# Nanobody variants against a CaMKII association-domain protein

A histidine on a helix is the landmark of this site, on a protein containing a calcium/calmodulin-dependent protein kinase II (CaMKII) association domain. Near it lie a hydrophobic patch formed by the helix and neighboring strands, and a loop carrying an aspartate. Every structure and binding effect described here is predicted by computation, not measured.

Target sequence: MKLKSTALALFFVLSTPLAQALEATPYVYRTVAEQPQNLQDREIAGLFDRWNSALQTGNPQAVVSLYAANAVLQPTVSNQVRSTHAQIQDYFEHFMASRPVGQINYREIRHLGPDAAMDSGVYTFTLTAADGKKQQVQARYTFLYERLGGQWKILNHHSSAMPQVQPQLQASH

Starting nanobody (VHH): QLQLVESGGGLVQAGGSMRLSCAASRNIELYWQGWHRQAPGKQRELVAKIYGGSTYYADSVKGRFTISRDNTKNTVYLQMNSLKVEDTAVYYCAAEGVLNFEPYWGQGTQVTVSS

Folding the sequences together gives this model.
């Protein structure tokens, strides 16, 4: 009977460290990204803030004006790629009814040259539902910016749904 | 999947009234819900849609049609007054998420306005 006790103790010790290692990489994005410390990254981060402020104006044309004339928008859950300002405006007319407010959770900025930069990461939108209640939707994003005539414009904007719904984002009220 | 179940429709004389209903199989609080119509030989067109306090009406129906939503029943209504022969069409309920543009459709209901 002593052999059973020794085997059980060994199995218990071997399984515990592995379980702890598997829990070290959560996929939850709940925090607000810190402001970048260097000025070049802050300039690019500020472009999202301008876009997010334009969303809150209720005027789709204010948002569309931040896109280059040849910009492409790939929305989160729409099959239709938007490759003209009219198509981009149609998207924001639809989306802005929910009075969206965005917040960056995770951000990686890459400078491609003095007049090109990419901002990629995860953002969360707080949406106002038809009954007036707030709901949150999280997505992965890429903004590709190009400076044209001294002004930064969005050349490409891709937003992708999270493959799995995050339980913490379902908690509202 | 979201299912839309329409009720109403039928034959009405010009100048009359009719109410269409569309019940959703689940909560659609992040959806535009509305009505499209298709007359014979014409393309399907948006008639009216609603999201919270925001409404849209086609110019051809303004002042005659009223869209409303009962959030407690997941149901949208189209009140059609002062009906004209030109309003004769198959009316489709539609739901479009504010992030998702791919519409869900009901099966359609015929509205016929006789002179």
């Amino acid at each position: 009977m002593k052999l059973k006790s020794t085997a059980l103790a060994l199995f218990f010790v071997l399984s515990t460290p592995l379980a702890q290692a598997l829990e070290a990489t959560p996929y939850v994005y709940r925090t607000v990204a810190e402001q970048p410390q260097n000025l070049q990254d802050r300039e690019i981060a500020g472009l999202f803030d301008r876009w997010n402020s334009a969303l809150q104006t209720g005027n789709p044309q204010a948002v569309v004006s931040l896109y280059a004339a040849n910009a492409v928008l790939q929305p989160t859950v729409s099959n239709q790629v938007r490759s003209t300002h009219a198509q981009i405006q149609d998207y924001f007319e639809h989306f802005m009814a929910s009075r969206p407010v965005g917040q960056i959770n995770y951000r990686e900025i890459r400078h491609l040259g003095p007049d090109a930069a990419m901002d990629s990461g995860v953002y969360t939108f707080t949406l106002t539902a038809a009954d007036g209640k707030k709901q949150q939707v999280q997505a992965r994003y890429t903004f590709l910016y190009e400076r044209l005539g001294g002004q930064w414009k969005i050349l490409n904007h891709h937003s992708s749904a999270m493959p799995q719904v995050q339980p913490q984002l379902q908690a509202s009220h | 999947q979201l299912q839309l179940v329409e009720s109403g429709g039928g034959l009405v004389q010009a100048g009359g009234s009719m109410r269409l209903s569309c019940a959703a199989s689940r909560n659609i609080e992040l959806y535009w819900q509305g009505w499209h119509r298709q007359a014979p030989g014409k393309q399907r067109e948006l008639v009216a849609k609603i999201y919270g306090g925001s409404t849209y009406y086609a110019d051809s129906v303004k002042g005659r049609f009223t869209i409303s939503r009962d959030n407690t029943k997941n149901t949208v209504y189209l009140q059609m007054n002062s009906l004209k022969v030109e309003d004769t069409a198959v009316y489709y309920c539609a739901a479009e998420g504010v992030l998702n543009f791919e519409p869900y459709w009901g099966q359609g209901t015929q509205v016929t306005v006789s002179s």

Residues are numbered sequentially along each chain, without an antibody numbering scheme. At the start, the binder's CDR1 reaches the histidine, H94, and the target loop at A130 and D131. CDR2 spans helix and loop, while CDR3 covers target residues including V77, F95 and V137. Each candidate is made from the working design, the best so far, and compared with it.

## Candidate 1: L99->F

L99->F, in CDR3, scores below the working design and is dropped. The leucine rests against target F95 and V137 in the hydrophobic patch. Phenylalanine is also nonpolar, but larger and more rigid. The candidate has no reliably modelled pose, so how the ring would sit in this sequence is unknown.

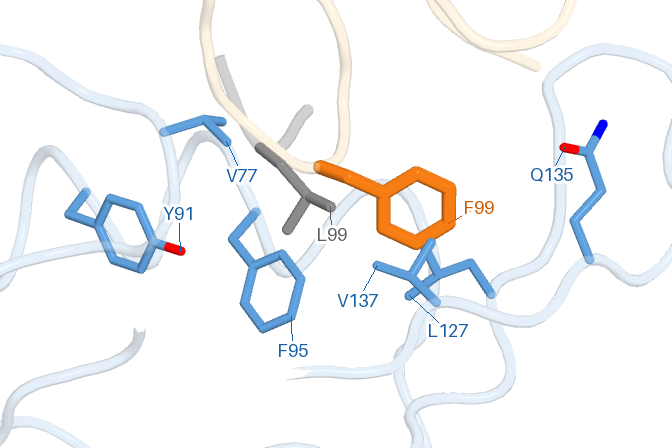
L99->F laid onto the earlier design's pose, with the old side chain gray, the new one orange and target residues, including F95, L127 and V137, blue. Each close-up shows one of several predicted models, with close polar atoms joined by dashes; the text goes by what most predictions agree on, which may be fewer bonds.

## Candidate 2: V98->N

With V98->N in CDR3, the candidate scores far below the working design. The binder's valine lies against S98 on the target helix, and the asparagine version cannot be placed with confidence. A polar amide may be costly here if it gives up water without finding a hydrogen-bond partner. Valine stays.

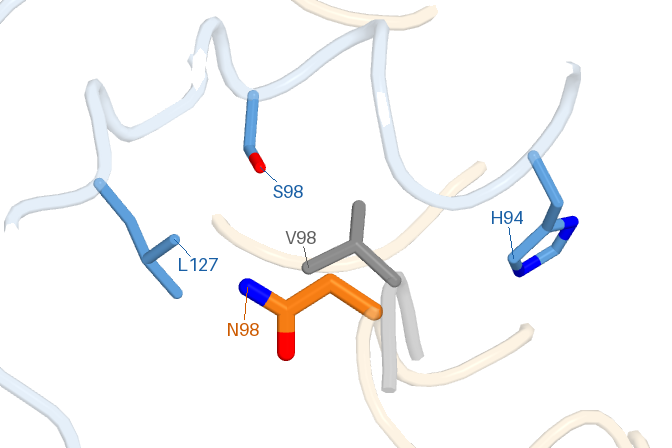
V98->N laid onto the earlier pose, near target H94, S98 and L127.

## Candidate 3: E29->Y/F101->N

The pair E29->Y/F101->N scores below the working design, and neither change is kept. Binder E29, in CDR1, hydrogen-bonds to the target backbone at A130 and D131, while binder F101, in CDR3, touches target R82, Y91 and H94. The new contacts are uncertain. Losing the broad face of F101 is a plausible cost, but the two effects cannot be separated.

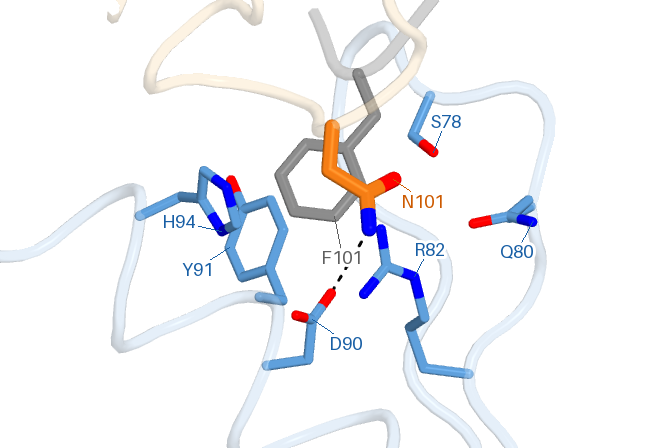
F101->N among target residues including R82, Y91 and H94.

## Candidate 4: E29->F

E29->F scores about level with the working design, which remains the starting sequence. Phenylalanine keeps the main-chain hydrogen bond with target A130 and still leans on D131. It loses the glutamate's hydrogen bond to the D131 backbone, but also removes a negative charge next to that aspartate. The loss and the relief may roughly cancel.

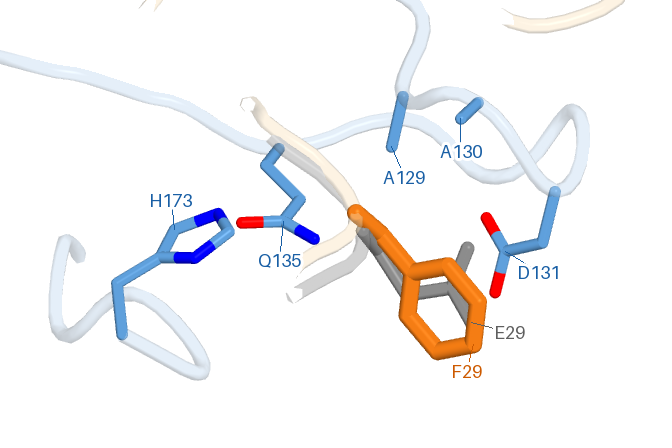
E29->F beside target A129, A130, D131 and Q135.

## Candidate 5: E29->D/N100->S

Together, E29->D/N100->S score above the working design, and both are carried forward. Binder D29 retains the main-chain bond with target A130 and still sits against D131, like charges together, although the hydrogen bond to the D131 backbone is gone. In CDR3, serine touches target V77 as asparagine does. Both side chains become smaller without gaining a partner, so the contacts neither explain the improvement nor assign it to one change.

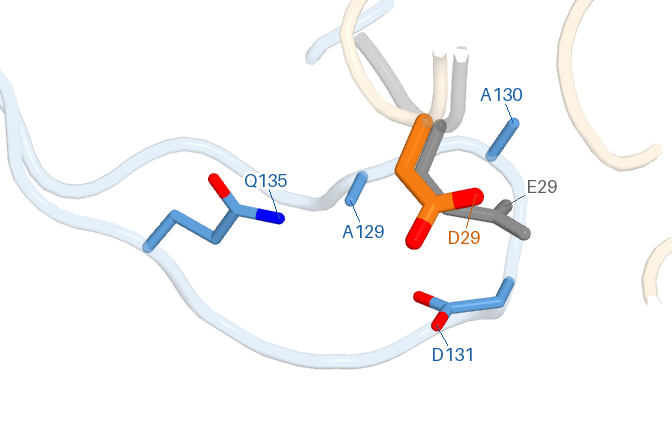
E29->D beside target A129, A130, D131 and Q135.

## Candidate 6: S100->V

The candidate carrying S100->V scores below the working design, so serine stays. Either residue touches target V77, which might seem to suit a nonpolar neighbor. The differences appear elsewhere in CDR3: binder E96 gains a hydrogen bond to target H94 and binder V98 comes against it, while binder G97 loses its backbone hydrogen bond to that histidine. The branched valine may nudge the loop into a less favorable shape.

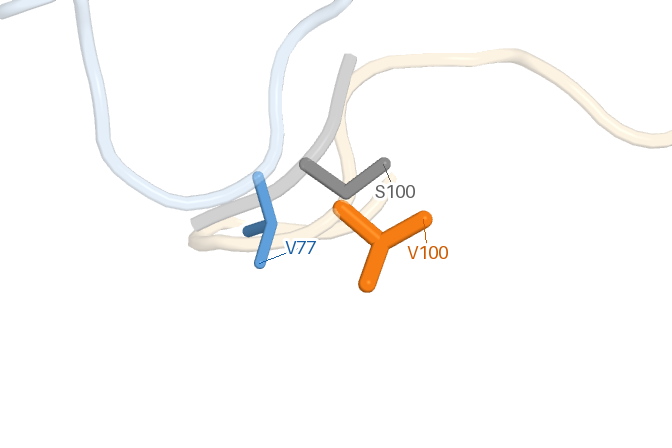
S100->V next to target V77.

## Candidate 7: G52->M

G52->M, in CDR2, scores far below the working design and is set aside. The glycine only grazes target A130, and with methionine no dependable pose emerges. There may be no room for a long side chain, or CDR2 may need the backbone angles that glycine allows.

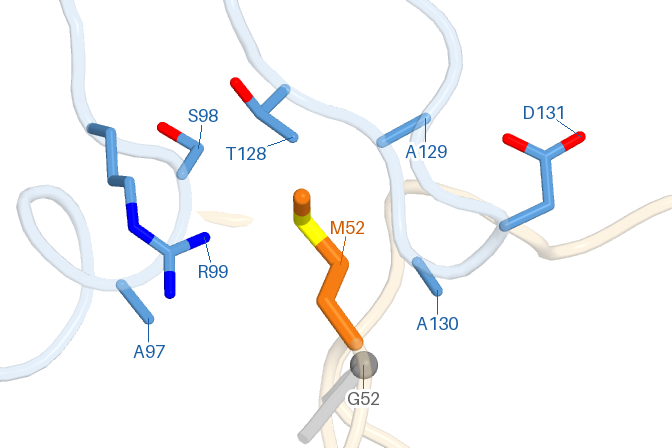
G52->M laid onto the earlier pose, near target residues including T128, A129 and A130.

## Candidate 8: L30->V/G97->Q

With L30->V/G97->Q, the candidate scores far below the working design, and both changes are dropped. Binder L30, in CDR1, nestles against target L127, A129 and Q135, and the backbone of binder G97 hydrogen-bonds to target H94. The altered complex is too uncertain to read. Valine may fall short of the leucine's partners, and glutamine may crowd or reshape CDR3; either or both could be responsible.

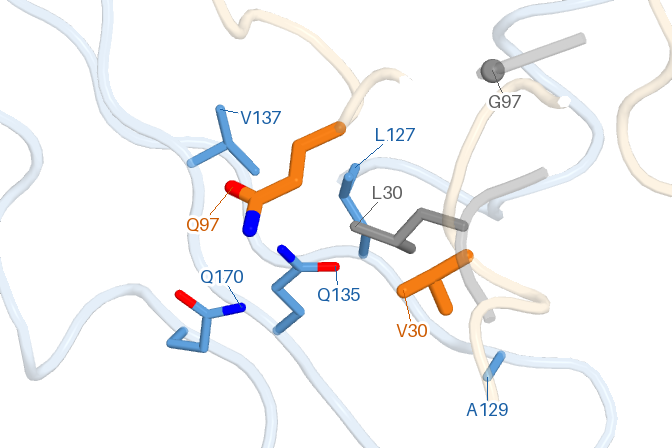
L30->V/G97->Q, shown with target L127, A129, Q135 and V137.

## Candidate 9: G52->R

G52->R scores far below the working design. Arginine replaces the glycine's faint contact with target A130 and could in principle pair with nearby D131, but no trustworthy pose supports that. Since a neutral and a charged side chain both fare badly, bulk or backbone shape is a likelier cause than charge. Glycine remains.

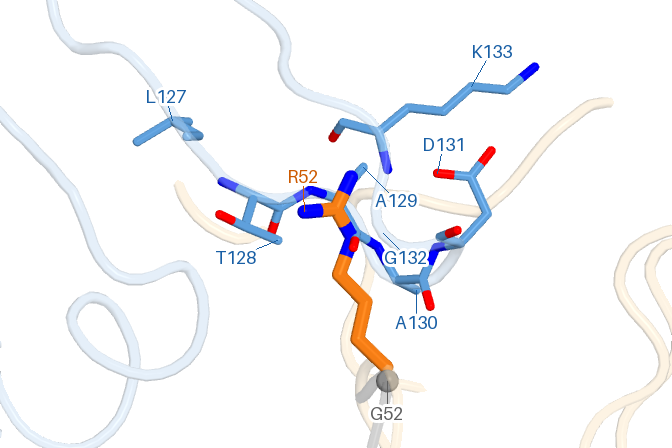
G52->R laid onto the earlier pose, near target residues including A130, D131 and K133.

## Candidate 10: L99->F

Made in a binder that now has D29 and S100, L99->F scores above the working design and is adopted. The ring keeps the leucine's contacts with target F95 and V137 and also reaches T76, F125 and A139. It appears to fill the hydrophobic patch more completely, with aromatic neighbors from both helix and strand.

The same change scores below the starting sequence in candidate 1. Its value therefore depends on binder position 29, position 100 or both. Perhaps the smaller serine next door lets the ring settle, though no candidate tests that alone.

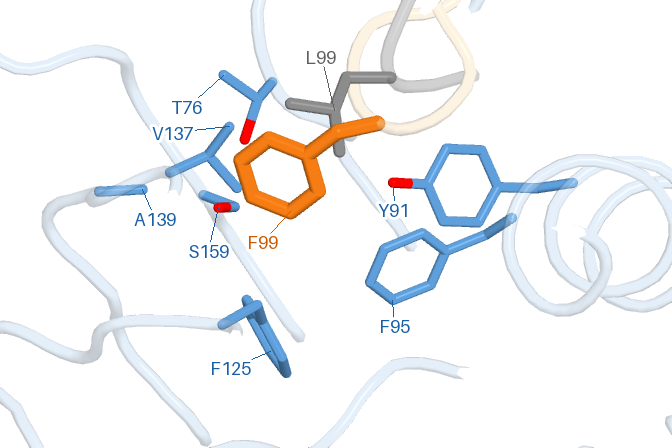
L99->F among target residues including T76, F95, F125, V137 and A139.

## Candidate 11: Y51->R

The CDR2 change Y51->R scores far below the working design and is not kept. The tyrosine bridges two parts of the target, lying on A97 and S98 of the helix and A129 and A130 of the loop, and it hydrogen-bonds to the T128 backbone. The arginine version has no clear placement. A flexible, charged chain is probably a poor substitute for a flat ring on these small, uncharged residues.

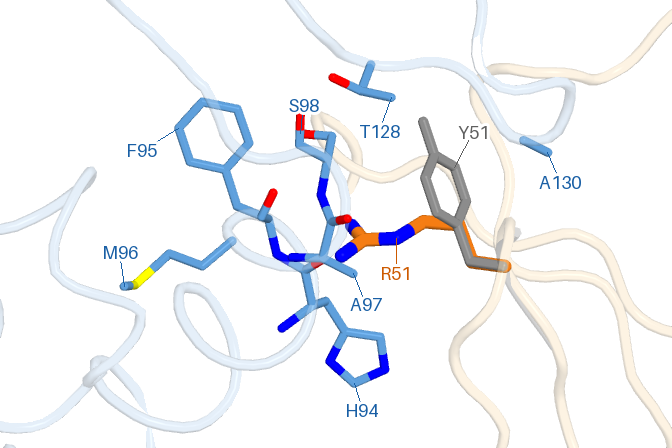
Y51->R laid onto the earlier pose, near target residues including A97, S98, T128 and A130.

## Candidate 12: D29->E

D29->E, which restores the starting residue, scores far below the working design. The aspartate has a main-chain bond with target A130 and rests on D131, whereas the glutamate version gives no reliable pose. Charge is unchanged, and glutamate fits this spot in the starting design, so the contacts do not explain the drop. The shorter side chain matters alongside binder F99 and S100, and it stays.

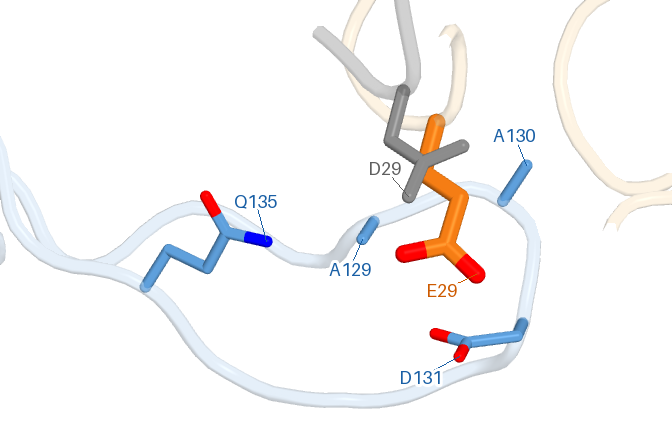
D29->E beside target A129, A130, D131 and Q135.

## Candidate 13: Y51->L/F99->W

Combining Y51->L/F99->W gives a candidate that scores far below the working design and is discarded. Its contacts cannot be assigned with confidence. Leucine lacks the tyrosine's ring and the hydroxyl that can bond to target T128, and tryptophan may overfill the space among target F95, F125 and V137. Neither change is tried alone, so tryptophan's own effect remains open.

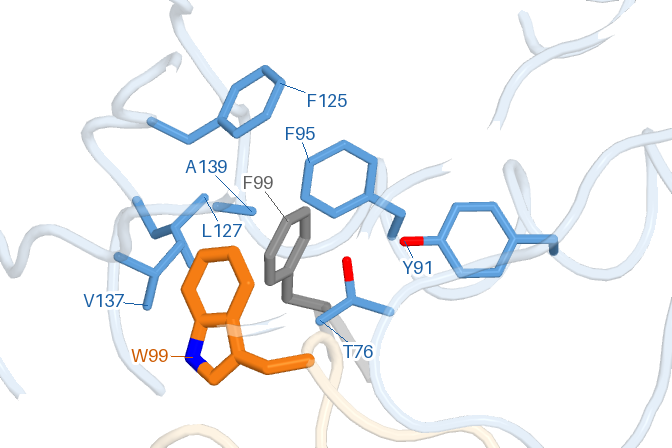
F99->W laid onto the earlier pose, among target residues including F95, F125 and V137.

## Candidate 14: W32->L

W32->L, in CDR1, scores far below the working design. The tryptophan covers target H94 and A97 and hydrogen-bonds to the H94 backbone; where leucine would sit is uncertain. Leucine has neither the wide ring nor its NH donor, so it probably gives up packing and a polar anchor at once. Tryptophan is retained.

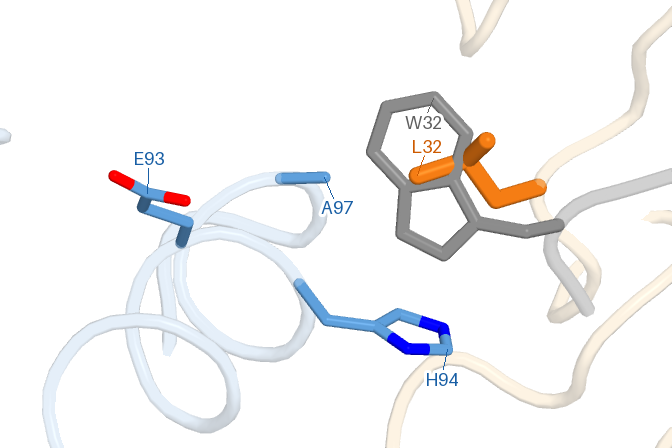
W32->L beside target E93, H94 and A97.

## Candidate 15: F99->D

With F99->D, the candidate scores far below the working design, so phenylalanine stays. Aspartate touches target V77 and F95 but loses the ring's contacts with T76, F125, V137 and A139. The likely cost is twofold: the hydrophobic patch is left underfilled, and a carboxylate sits among nonpolar side chains that cannot replace the water around it.

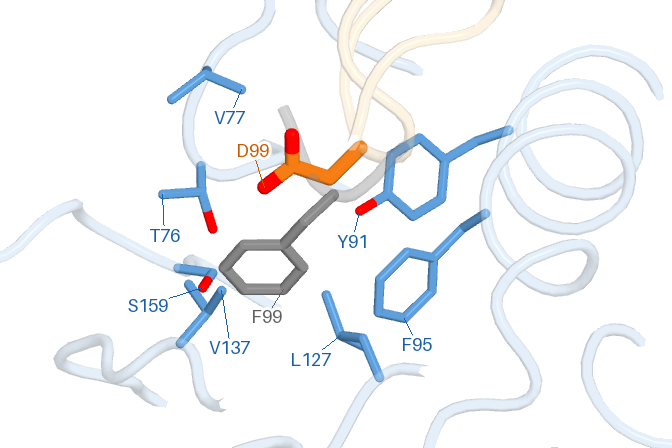
F99->D among target residues including T76, V77, F95 and V137.

## Candidate 16: Y51->F

Y51->F scores far below the working design and is dropped. Only the hydroxyl is removed, leaving a ring that could still cover target A97, S98 and A129, yet the modelled pose becomes unreliable. This suggests that the tyrosine's hydrogen bond to the target T128 backbone is important for holding CDR2 in place.

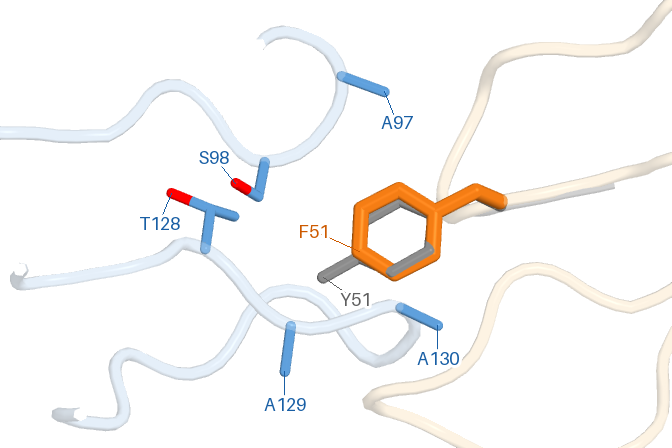
Y51->F laid onto the earlier pose, near target A97, S98, T128, A129 and A130.

## Candidate 17: Y51->G

The candidate with Y51->G scores far below the working design. Glycine removes the whole side chain that spans the target's helix and loop, and no convincing pose is found. Like the other replacements here, it cannot hold a hydroxyl out toward target T128 on a rigid ring, which may be their shared weakness. Tyrosine remains.

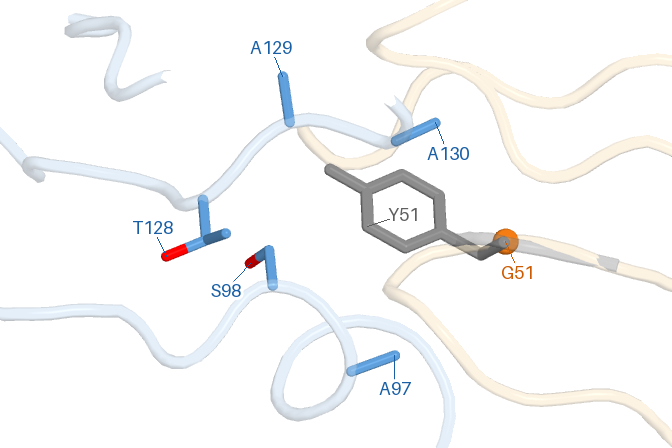
Y51->G laid onto the earlier pose, near target A97, S98, T128, A129 and A130.

## Candidate 18: Q33->V

Q33->V, in CDR1, scores above the working design and is carried forward. Neither residue makes a lasting contact with the target, so contacts do not account for the gain. Valine favors an extended backbone and might steady the neighboring binder W32, but that is conjecture.

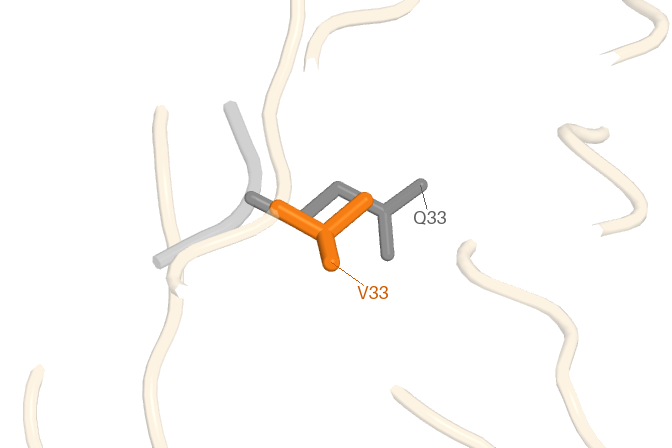
Q33->V, with no target residue close enough to be drawn.

## The resulting design: E29->D/Q33->V/L99->F/N100->S

Candidate 18 is the best overall and scores far above the starting design, with a confidently predicted interface.

Final sequence: QLQLVESGGGLVQAGGSMRLSCAASRNIDLYWVGWHRQAPGKQRELVAKIYGGSTYYADSVKGRFTISRDNTKNTVYLQMNSLKVEDTAVYYCAAEGVFSFEPYWGQGTQVTVSS

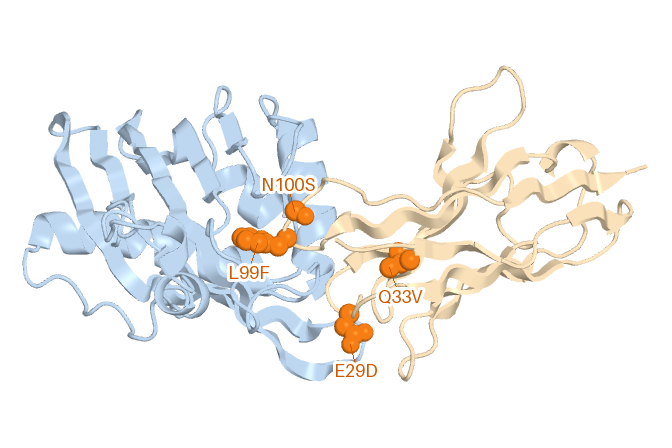
The whole final complex, with the target pale blue, the binder pale orange and the side chains that differ from the start as orange spheres.

## What this target wants from a binder

The predictions favor aromatic side chains with distinct jobs. Binder F99 fills the hydrophobic patch around target F95, F125 and V137, although it beats leucine only once D29 and S100 are present. Binder W32 covers target H94 and bonds to its backbone. Binder Y51 joins helix to loop and appears to need its hydroxyl for target T128.

Around these, the predictions favor compact binder residues: aspartate at 29 against the target loop, glycine at 52, valine at 98 against target F95 and S98, serine at 100 beside target V77, and valine at 33 without direct contact. Binder L30, G97 and F101 also sit in the interface, but are changed only in pairs, so their individual needs are less certain. Binder R69 and E102, which meet target A130 and V77 respectively, are untested.

The changes to avoid, on these predictions, are a negative charge at binder position 99, a polar amide at 98, long side chains at 52, valine at 100, a return to glutamate at 29, and the loss of W32 or Y51. Because one change can score differently in different sequences, these preferences apply most safely to designs close to the final one.